# Design review: a minibinder for a putative pre-16S rRNA nuclease

The target is a putative pre-16S rRNA nuclease from the FCB group.

Target sequence: MKMNSPGRILGIDYGTKRVGIAVSDPMQIIAQGISTLPNDGTLLKRIGDIISQMSVKEVVIGKPLKLDGKSGESADAVSNFAQRLRNTFHLKVIEWDERFTSTIAHRTQVELGIKKKARRNKENIDKLASQIILQSYLDSPRNS

Starting binder: SEFVDLARRLLELAREFKKIYERKLRRLKNKKERKEYRKKMKSYARNFEEVYEELKEEAEENPELKELLEQIRKVIDEIYSIN

The predicted pose of the binder on its target:
């Protein structure tokens, strides 16, 4: 029985073609990557299903800032998507600076359409990336 | 090649996972919490190992991919050896 738990946090690695998804346990200690979703017209519905089914209370989305701290086109897309999440689900959405996770900001840009095994690897790597983003947030001083 | 790019990405992620794990473990002073955290993190390390094994199947006759996989294997072994 879990009483007074702060609830699960959803971690998002937002990409132009694929979105990596991780969730925490209800006590917000351990992140686990769970899926990779297509970034298409079904994305918000699929995220909403996860939020409902897993009782998510907060969202963290990785924000890929340049090394000098300035925003680029990818960071703007993340901020826009974060605002859509706030408006749609009425949850706290944190844009988490991926520079705290050093080199994990890079995403494989190549989409492989001809090898099933390579696509599975990309999806698994996206899940690992979302897990690391969320774990970095969970371990930060602001959540201790 | 695309598998080389995936392997480079996996290596970056494994190194970052190791850093997160080491940092959090040093800050956890409660013996029970350290043991539970270590158990869960080693369990999650298997996810890296699964992707490593899939990429290894593609490494035949690709020296660059083999070299990256050796580095990935080393990081995975280091993760399992923490405390």
């Amino acid at each position: 029985m879990k009483m007074n738990s702060p609830g699960r946090i959803l971690g998002i690695d937002y990409g132009t073609k694929r979105v990596g998804i991780a969730v925490s346990d209800p006590m917000q200690i351990i992140a686990q990557g769970i899926s990779t979703l297509p970034n298409d017209g079904t994305l918000l519905k699929r995220i909403g299903d996860i939020i409902s089914q897993m009782s998510v209370k907060e969202v963290v989305i990785g924000k890929p800032l340049k090394l000098d701290g300035k925003s680029g086109e990818s960071a703007d897309a993340v901020s826009n998507f974060a605002q859509r999440l706030r408006n749609t689900f009425h949850l706290k959405v944190i844009e988490w600076d991926e520079r705290f996770t050093s080199t994990i900001a890079h995403r494989t840009q190549v989409e492989l359409g001809i090898k099933k095994k390579a696509r599975r690897n990309k999806e698994n790597i996206d899940k690992l990336a979302s897990q690391i983003i969320l774990q970095s947030y969970l371990d930060s001083p602001r959540n201790s | 090649s695309e598998f080389v790019d995936l392997a480079r990405r996996l290596l970056e992620l494994a190194r970052e996972f190791k850093k997160i794990y080491e940092r959090k473990l040093r800050r956890l002073k409660n013996k029970k919490e350290r043991k539970e955290y270590r158990k869960k993190m080693k369990s999650y390390a298997r996810n890296f190992e699964e992707v490593y094994e899939e990429l290894k199947e593609e490494a035949e006759e690709n020296p660059e991919l083999k070299e990256l996989l050796e580095q990935i294997r080393k990081v995975i072994d280091e993760i399992y050896s923490i405390n």

All structures and binding outcomes here come from computation, not experiment.

## The target's helical face and its flanks

The first mutant, F48Y, ranks far higher than the starting design and becomes the baseline. Both rings, on binder helix 2, rest against target Leu128, and the added hydroxyl has no evident partner. Nearby, binder Phe17 reaches target Gln131 and binder Tyr44 gains a hydrogen bond to the target's Gly33 backbone, but these shifts do not clearly explain so large a gain.

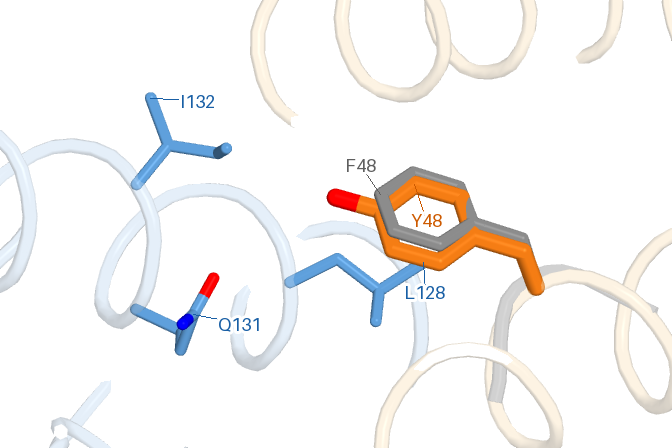
F48Y near target Leu128, Gln131 and Ile132, with the old side chain gray, the new one orange and target residues blue. Only one of the repeated predictions is pictured each time, with dashes for its possible hydrogen bonds; the text goes by what most predictions agree on, which may be fewer bonds.

With L13A and E58G together, predicted binding is greatly reduced, and neither is kept. In the baseline, binder Leu13 on helix 1 lies against target Ala129, while binder Glu58 on helix 2 forms salt bridges with target Lys115 and Lys117. The mutant cannot be placed reliably on the target. Lost bulk, lost charge or glycine's weak helix propensity could each contribute.

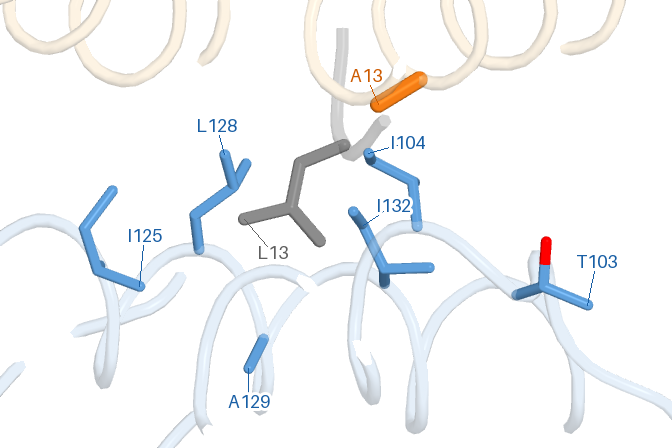
L13A amid target Thr103, Ile104, Ile125, Leu128, Ala129 and Ile132.

Y44N is predicted to stabilize the complex and joins the baseline. The tyrosine on helix 2 spans target Gln32, Leu128 and Gln131 and hydrogen-bonds to the Gly33 backbone. Asparagine gives up those contacts and bonds to the target's Ala31 backbone instead. A short polar side chain may fit this exposed backbone more easily than a bulky ring.

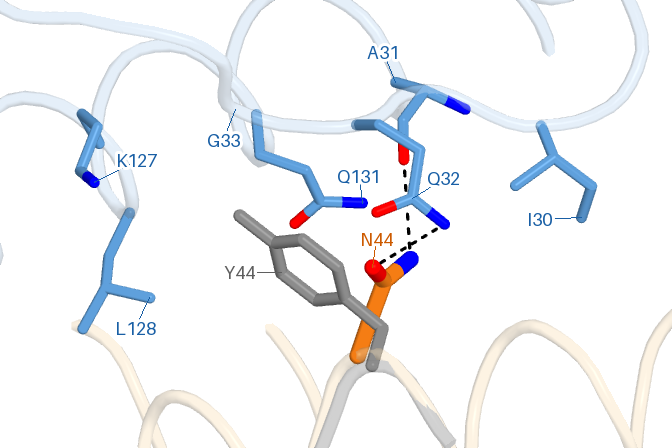
Y44N beside target Ala31, Gln32, Gly33, Leu128 and Gln131.

Computed binding goes down with K40I, so Lys40 stays on helix 2. Isoleucine retains the lysine's contact with target Ile30 and adds Gln32, but binder Met41 loses target Gln135 and binder Leu6 loses target Ala118. A rigid, branched side chain may sit less well here than a long, flexible one.

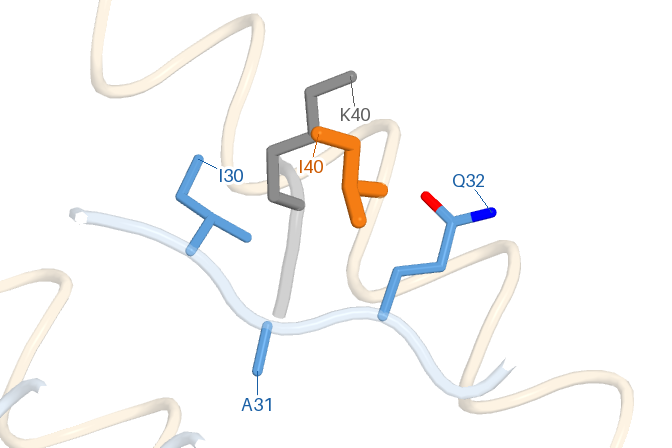
K40I next to target Ile30, Ala31 and Gln32.

The mutant carrying K24F and Y48L ranks far lower and is set aside. Binder Lys24 on helix 1 normally meets target Asp139, and binder Tyr48 covers target Leu128. No dependable bound structure emerges, so removing a positive charge beside an acid and removing the ring both remain possible causes.

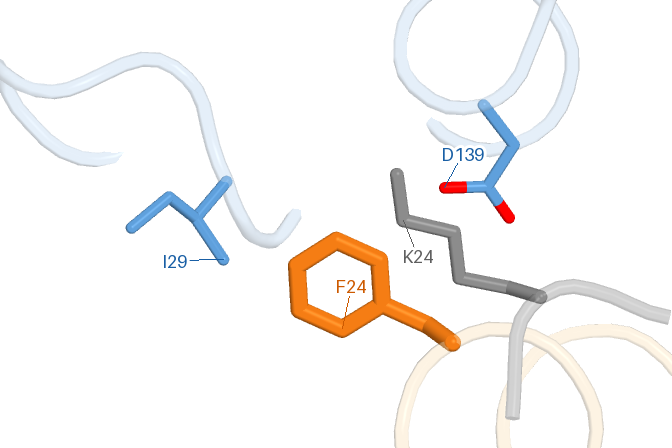
K24F near target Ile29 and Asp139.

## Around the target's Lys117 and Lys122

Predicted binding is reduced by E58F, and the baseline keeps its glutamate. Phenylalanine still touches target Lys117 but cannot form the salt bridge, which suggests that this lysine favors an opposite charge. Binder Arg9 also loses a hydrogen bond to the target's His106 backbone.

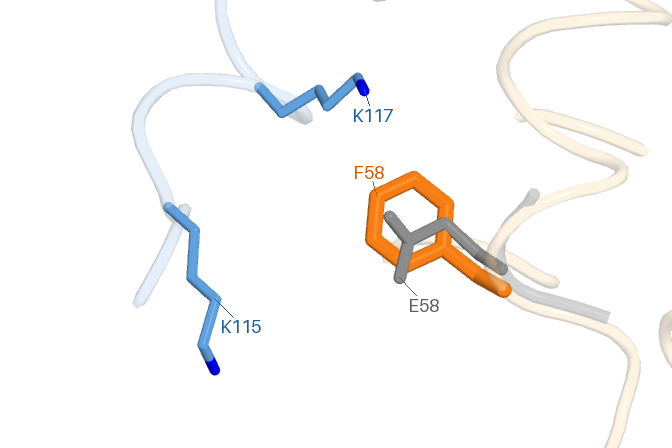
E58F beside target Lys115 and Lys117.

Combining L6D and E12A on helix 1 improves predicted binding, and both enter the baseline. The leucine lies against target Ala118, Lys122 and Ile125, whereas aspartate keeps Ile125 and forms a salt bridge with Lys122. Binder position 12 shifts from target Thr103 to Ser102. Binder Arg9 gains a salt bridge with target Asp126, though it also nears the like-charged target Arg18. Better charge pairing is a plausible explanation, but neither substitution is tested alone.

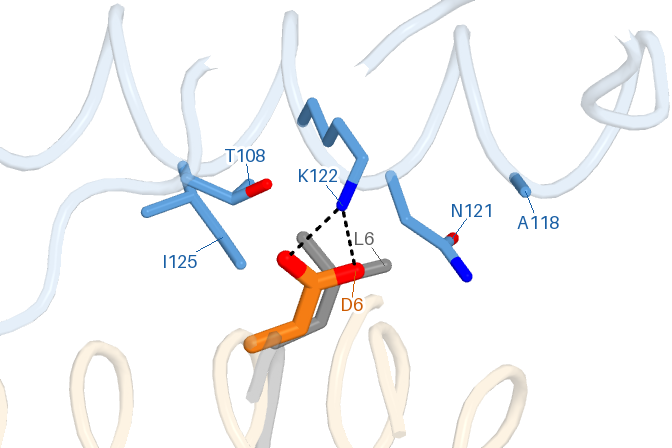
L6D among target Thr108, Ala118, Asn121, Lys122 and Ile125.

## The target's loops

E16R leaves predicted binding essentially unchanged and is not adopted. On helix 1, the glutamate touches target Thr101, while arginine reaches Phe100 and Ile132 and forms a salt bridge with Glu98. An exposed ion pair may do little more than repay the cost of displacing water.

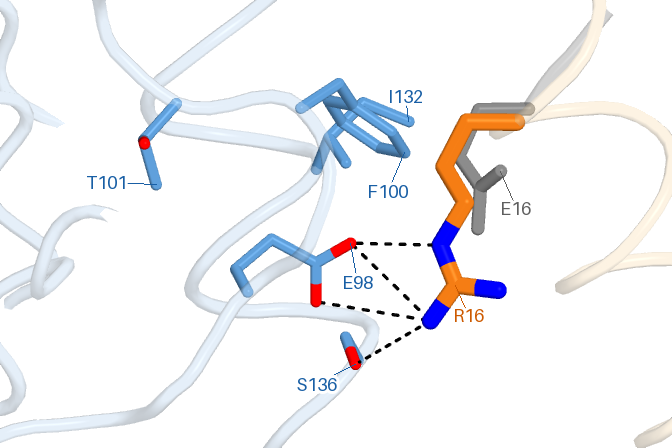
E16R near target Glu98, Phe100, Thr101 and Ile132.

Together, D6L and N44R are predicted to destabilize the complex severely, and both are dropped. They remove the side chains that pair with target Lys122 and the Ala31 backbone, and the binding mode becomes uncertain. Earlier baselines accommodate Leu6, so suspicion falls more on the long, charged Arg44, although its effect is not isolated.

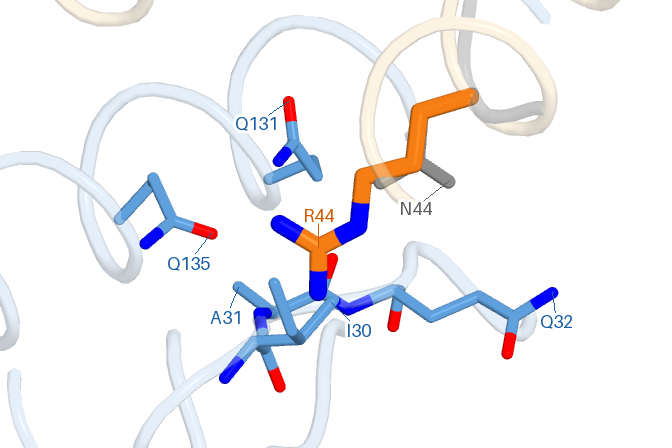
N44R laid onto the earlier design's pose, with target Ile30, Ala31, Gln32, Gln131 and Gln135.

D5H ranks level with the baseline, which retains Asp5. This helix 1 aspartate only grazes target Thr108, and histidine finds no lasting partner, as expected of a peripheral position.

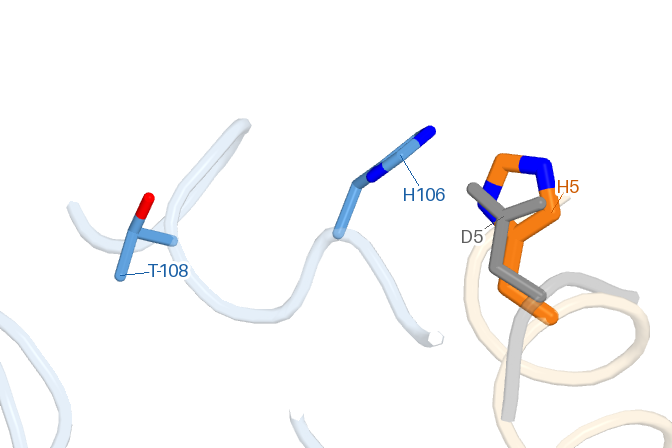
D5H near target His106 and Thr108.

Computed binding holds steady with L13A and M41Q, and neither is carried forward. Alanine gives up the leucine's contacts with target Thr103 and Ala129 and just brushes Ile104 and Ile132. On helix 2, glutamine turns the methionine's contact with target Gln135 into a hydrogen bond and reaches Ile30. The effects may offset each other, but alanine is tolerated here, making Gly58 the likelier culprit in the earlier L13A mutant.

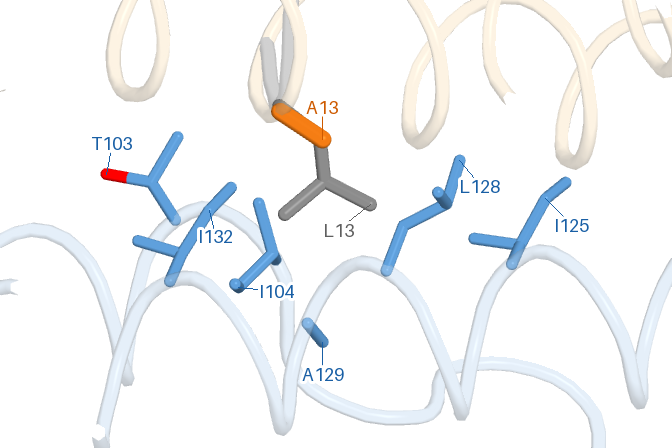
L13A surrounded by target Thr103, Ile104, Ala129 and Ile132.

E2F makes no real difference to predicted binding, so Glu2 remains. Both side chains touch target Ile114, and the ring extends to Lys122. At the tip of helix 1, the extra contact may be too exposed to matter.

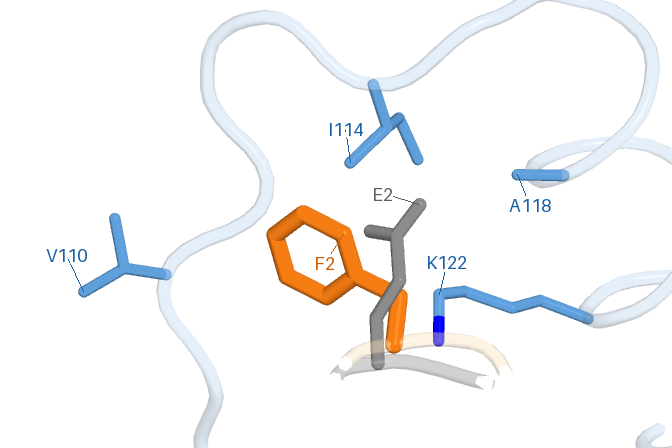
E2F beside target Val110, Ile114, Ala118 and Lys122.

## The Ile125–Ile132 stretch and neighboring loops

The V51L mutant ranks about the same as the baseline and is not retained. Valine on helix 2 meets target Ile125, while leucine also reaches Asn121, Asn124 and Leu128. There is room for more bulk, but the smaller side chain apparently suffices.

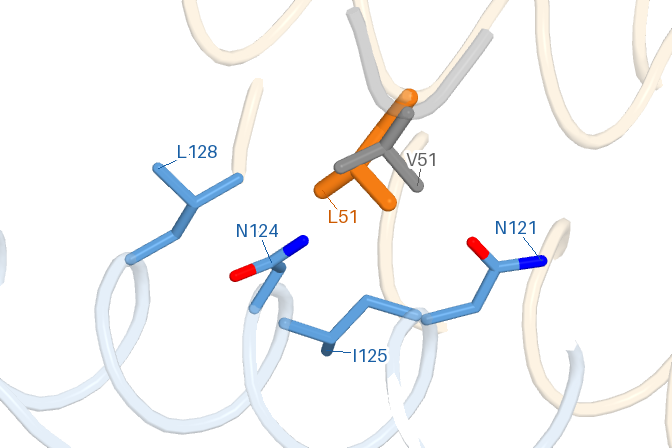
V51L against target Asn121, Asn124, Ile125 and Leu128.

With Y48I, predicted binding is unchanged, and Tyr48 stays. Isoleucine still covers target Leu128, while binder Leu13 and Glu16 replace Ile20 against target Ile132. This baseline does not seem to need a ring here, which shifts suspicion toward K24F in the earlier mutant with Y48L, though leucine and isoleucine differ in shape.

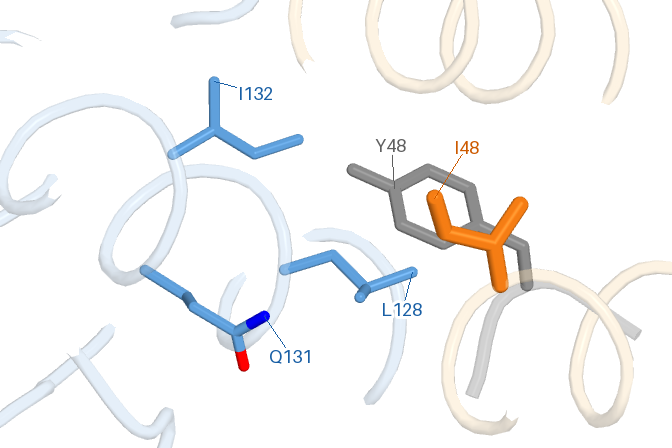
Y48I near target Leu128, Gln131 and Ile132.

A12L with E16Q has no clear effect on computed binding, and the baseline stands. Leucine touches target Thr103 in place of Ser102. Glutamine leaves target Thr101, hydrogen-bonds to the Phe100 backbone and contacts Phe100 and Ile132. This loop seems to accept several arrangements about equally.

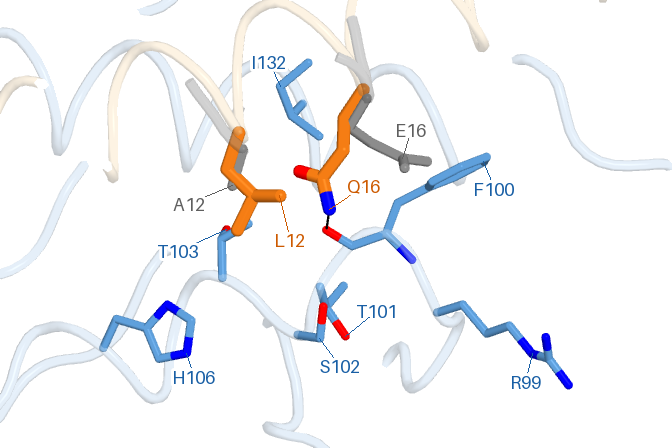
E16Q and A12L along target Phe100, Thr101, Ser102, Thr103 and Ile132.

E16A likewise ranks alongside the baseline and is not kept. Alanine contacts target Phe100 instead of Thr101, and binder Leu13 picks up target Leu128. Since acidic, basic, amide and small side chains fare alike, position 16 probably contributes little.

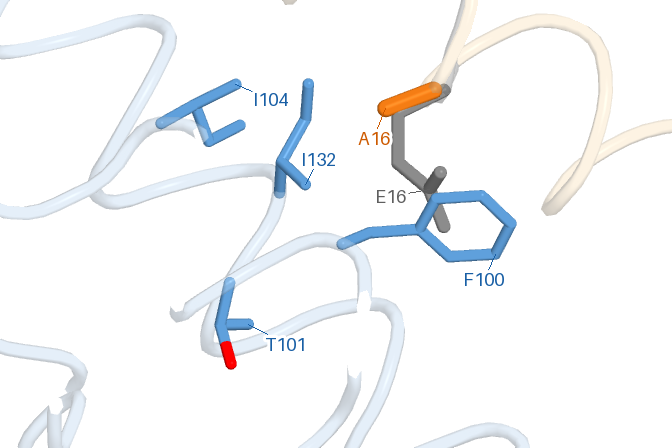
E16A near target Phe100, Thr101, Ile104 and Ile132.

Reversing the first substitution with Y48F leaves predicted binding about where it is, and tyrosine is retained. Either ring rests against target Leu128. The large early gain therefore seems to depend on context, perhaps on the Tyr44 present at the time, rather than on any fixed need for the hydroxyl.

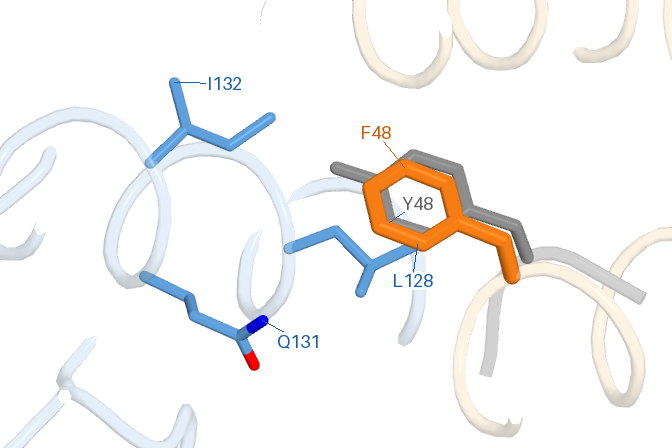
Y48F beside target Leu128, Gln131 and Ile132.

Computed binding stays level with K40R and N83Q, and neither is adopted. Arginine lies along target Ile30 as lysine does, consistent with a preference for a long, flexible, basic side chain. Binder position 83, at the C-terminus, has no persistent target partner in either form.

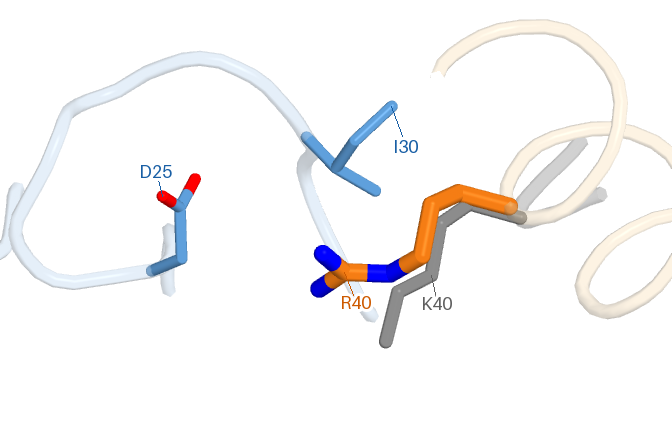
K40R near target Asp25 and Ile30.

## The overall design

The best design carries F48Y, Y44N, L6D and E12A. It ranks far higher than the start, and its interface is predicted with confidence.

Final binder: SEFVDDARRLLALAREFKKIYERKLRRLKNKKERKEYRKKMKSNARNYEEVYEELKEEAEENPELKELLEQIRKVIDEIYSIN

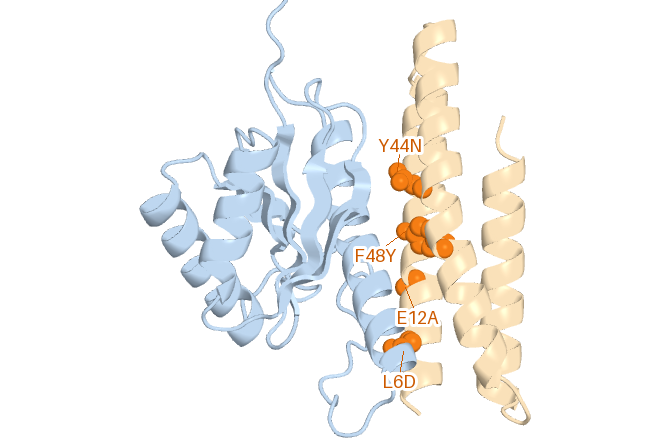
The whole final complex, with the target pale blue, the binder pale orange and side chains that differ from the start as orange spheres.

## What this target wants

The predictions favor a nonpolar center covering target Ile125, Leu128, Ala129 and Ile132, supplied by binder Leu13, Phe17, Ile20, Tyr48 and Val51. Phe17 and Ile20 are never varied, so their role is inferred from contacts alone. In the final background, position 48 accepts tyrosine, phenylalanine or isoleucine, and position 51 accepts valine or leucine.

Around that center, the predictions favor matched charges: Glu58 toward target Lys117 and, less certainly, Asp6 toward target Lys122, paired with Ala12. Binder Arg9 bridges target Asp13 and Asp126, and binder Glu57 also pairs with target Lys117, though neither is tested. Near target Ile30 and Ala31, short, polar Asn44 and a long, basic residue at 40 are preferred. Binder positions 2, 5 and 16 are tolerant, and added contacts at 2 and 16 bring no predicted gain.

The predictions argue against isoleucine at 40 and against losing the acid at 58. Arg44 and Phe24 also merit caution, although each appears only alongside another substitution.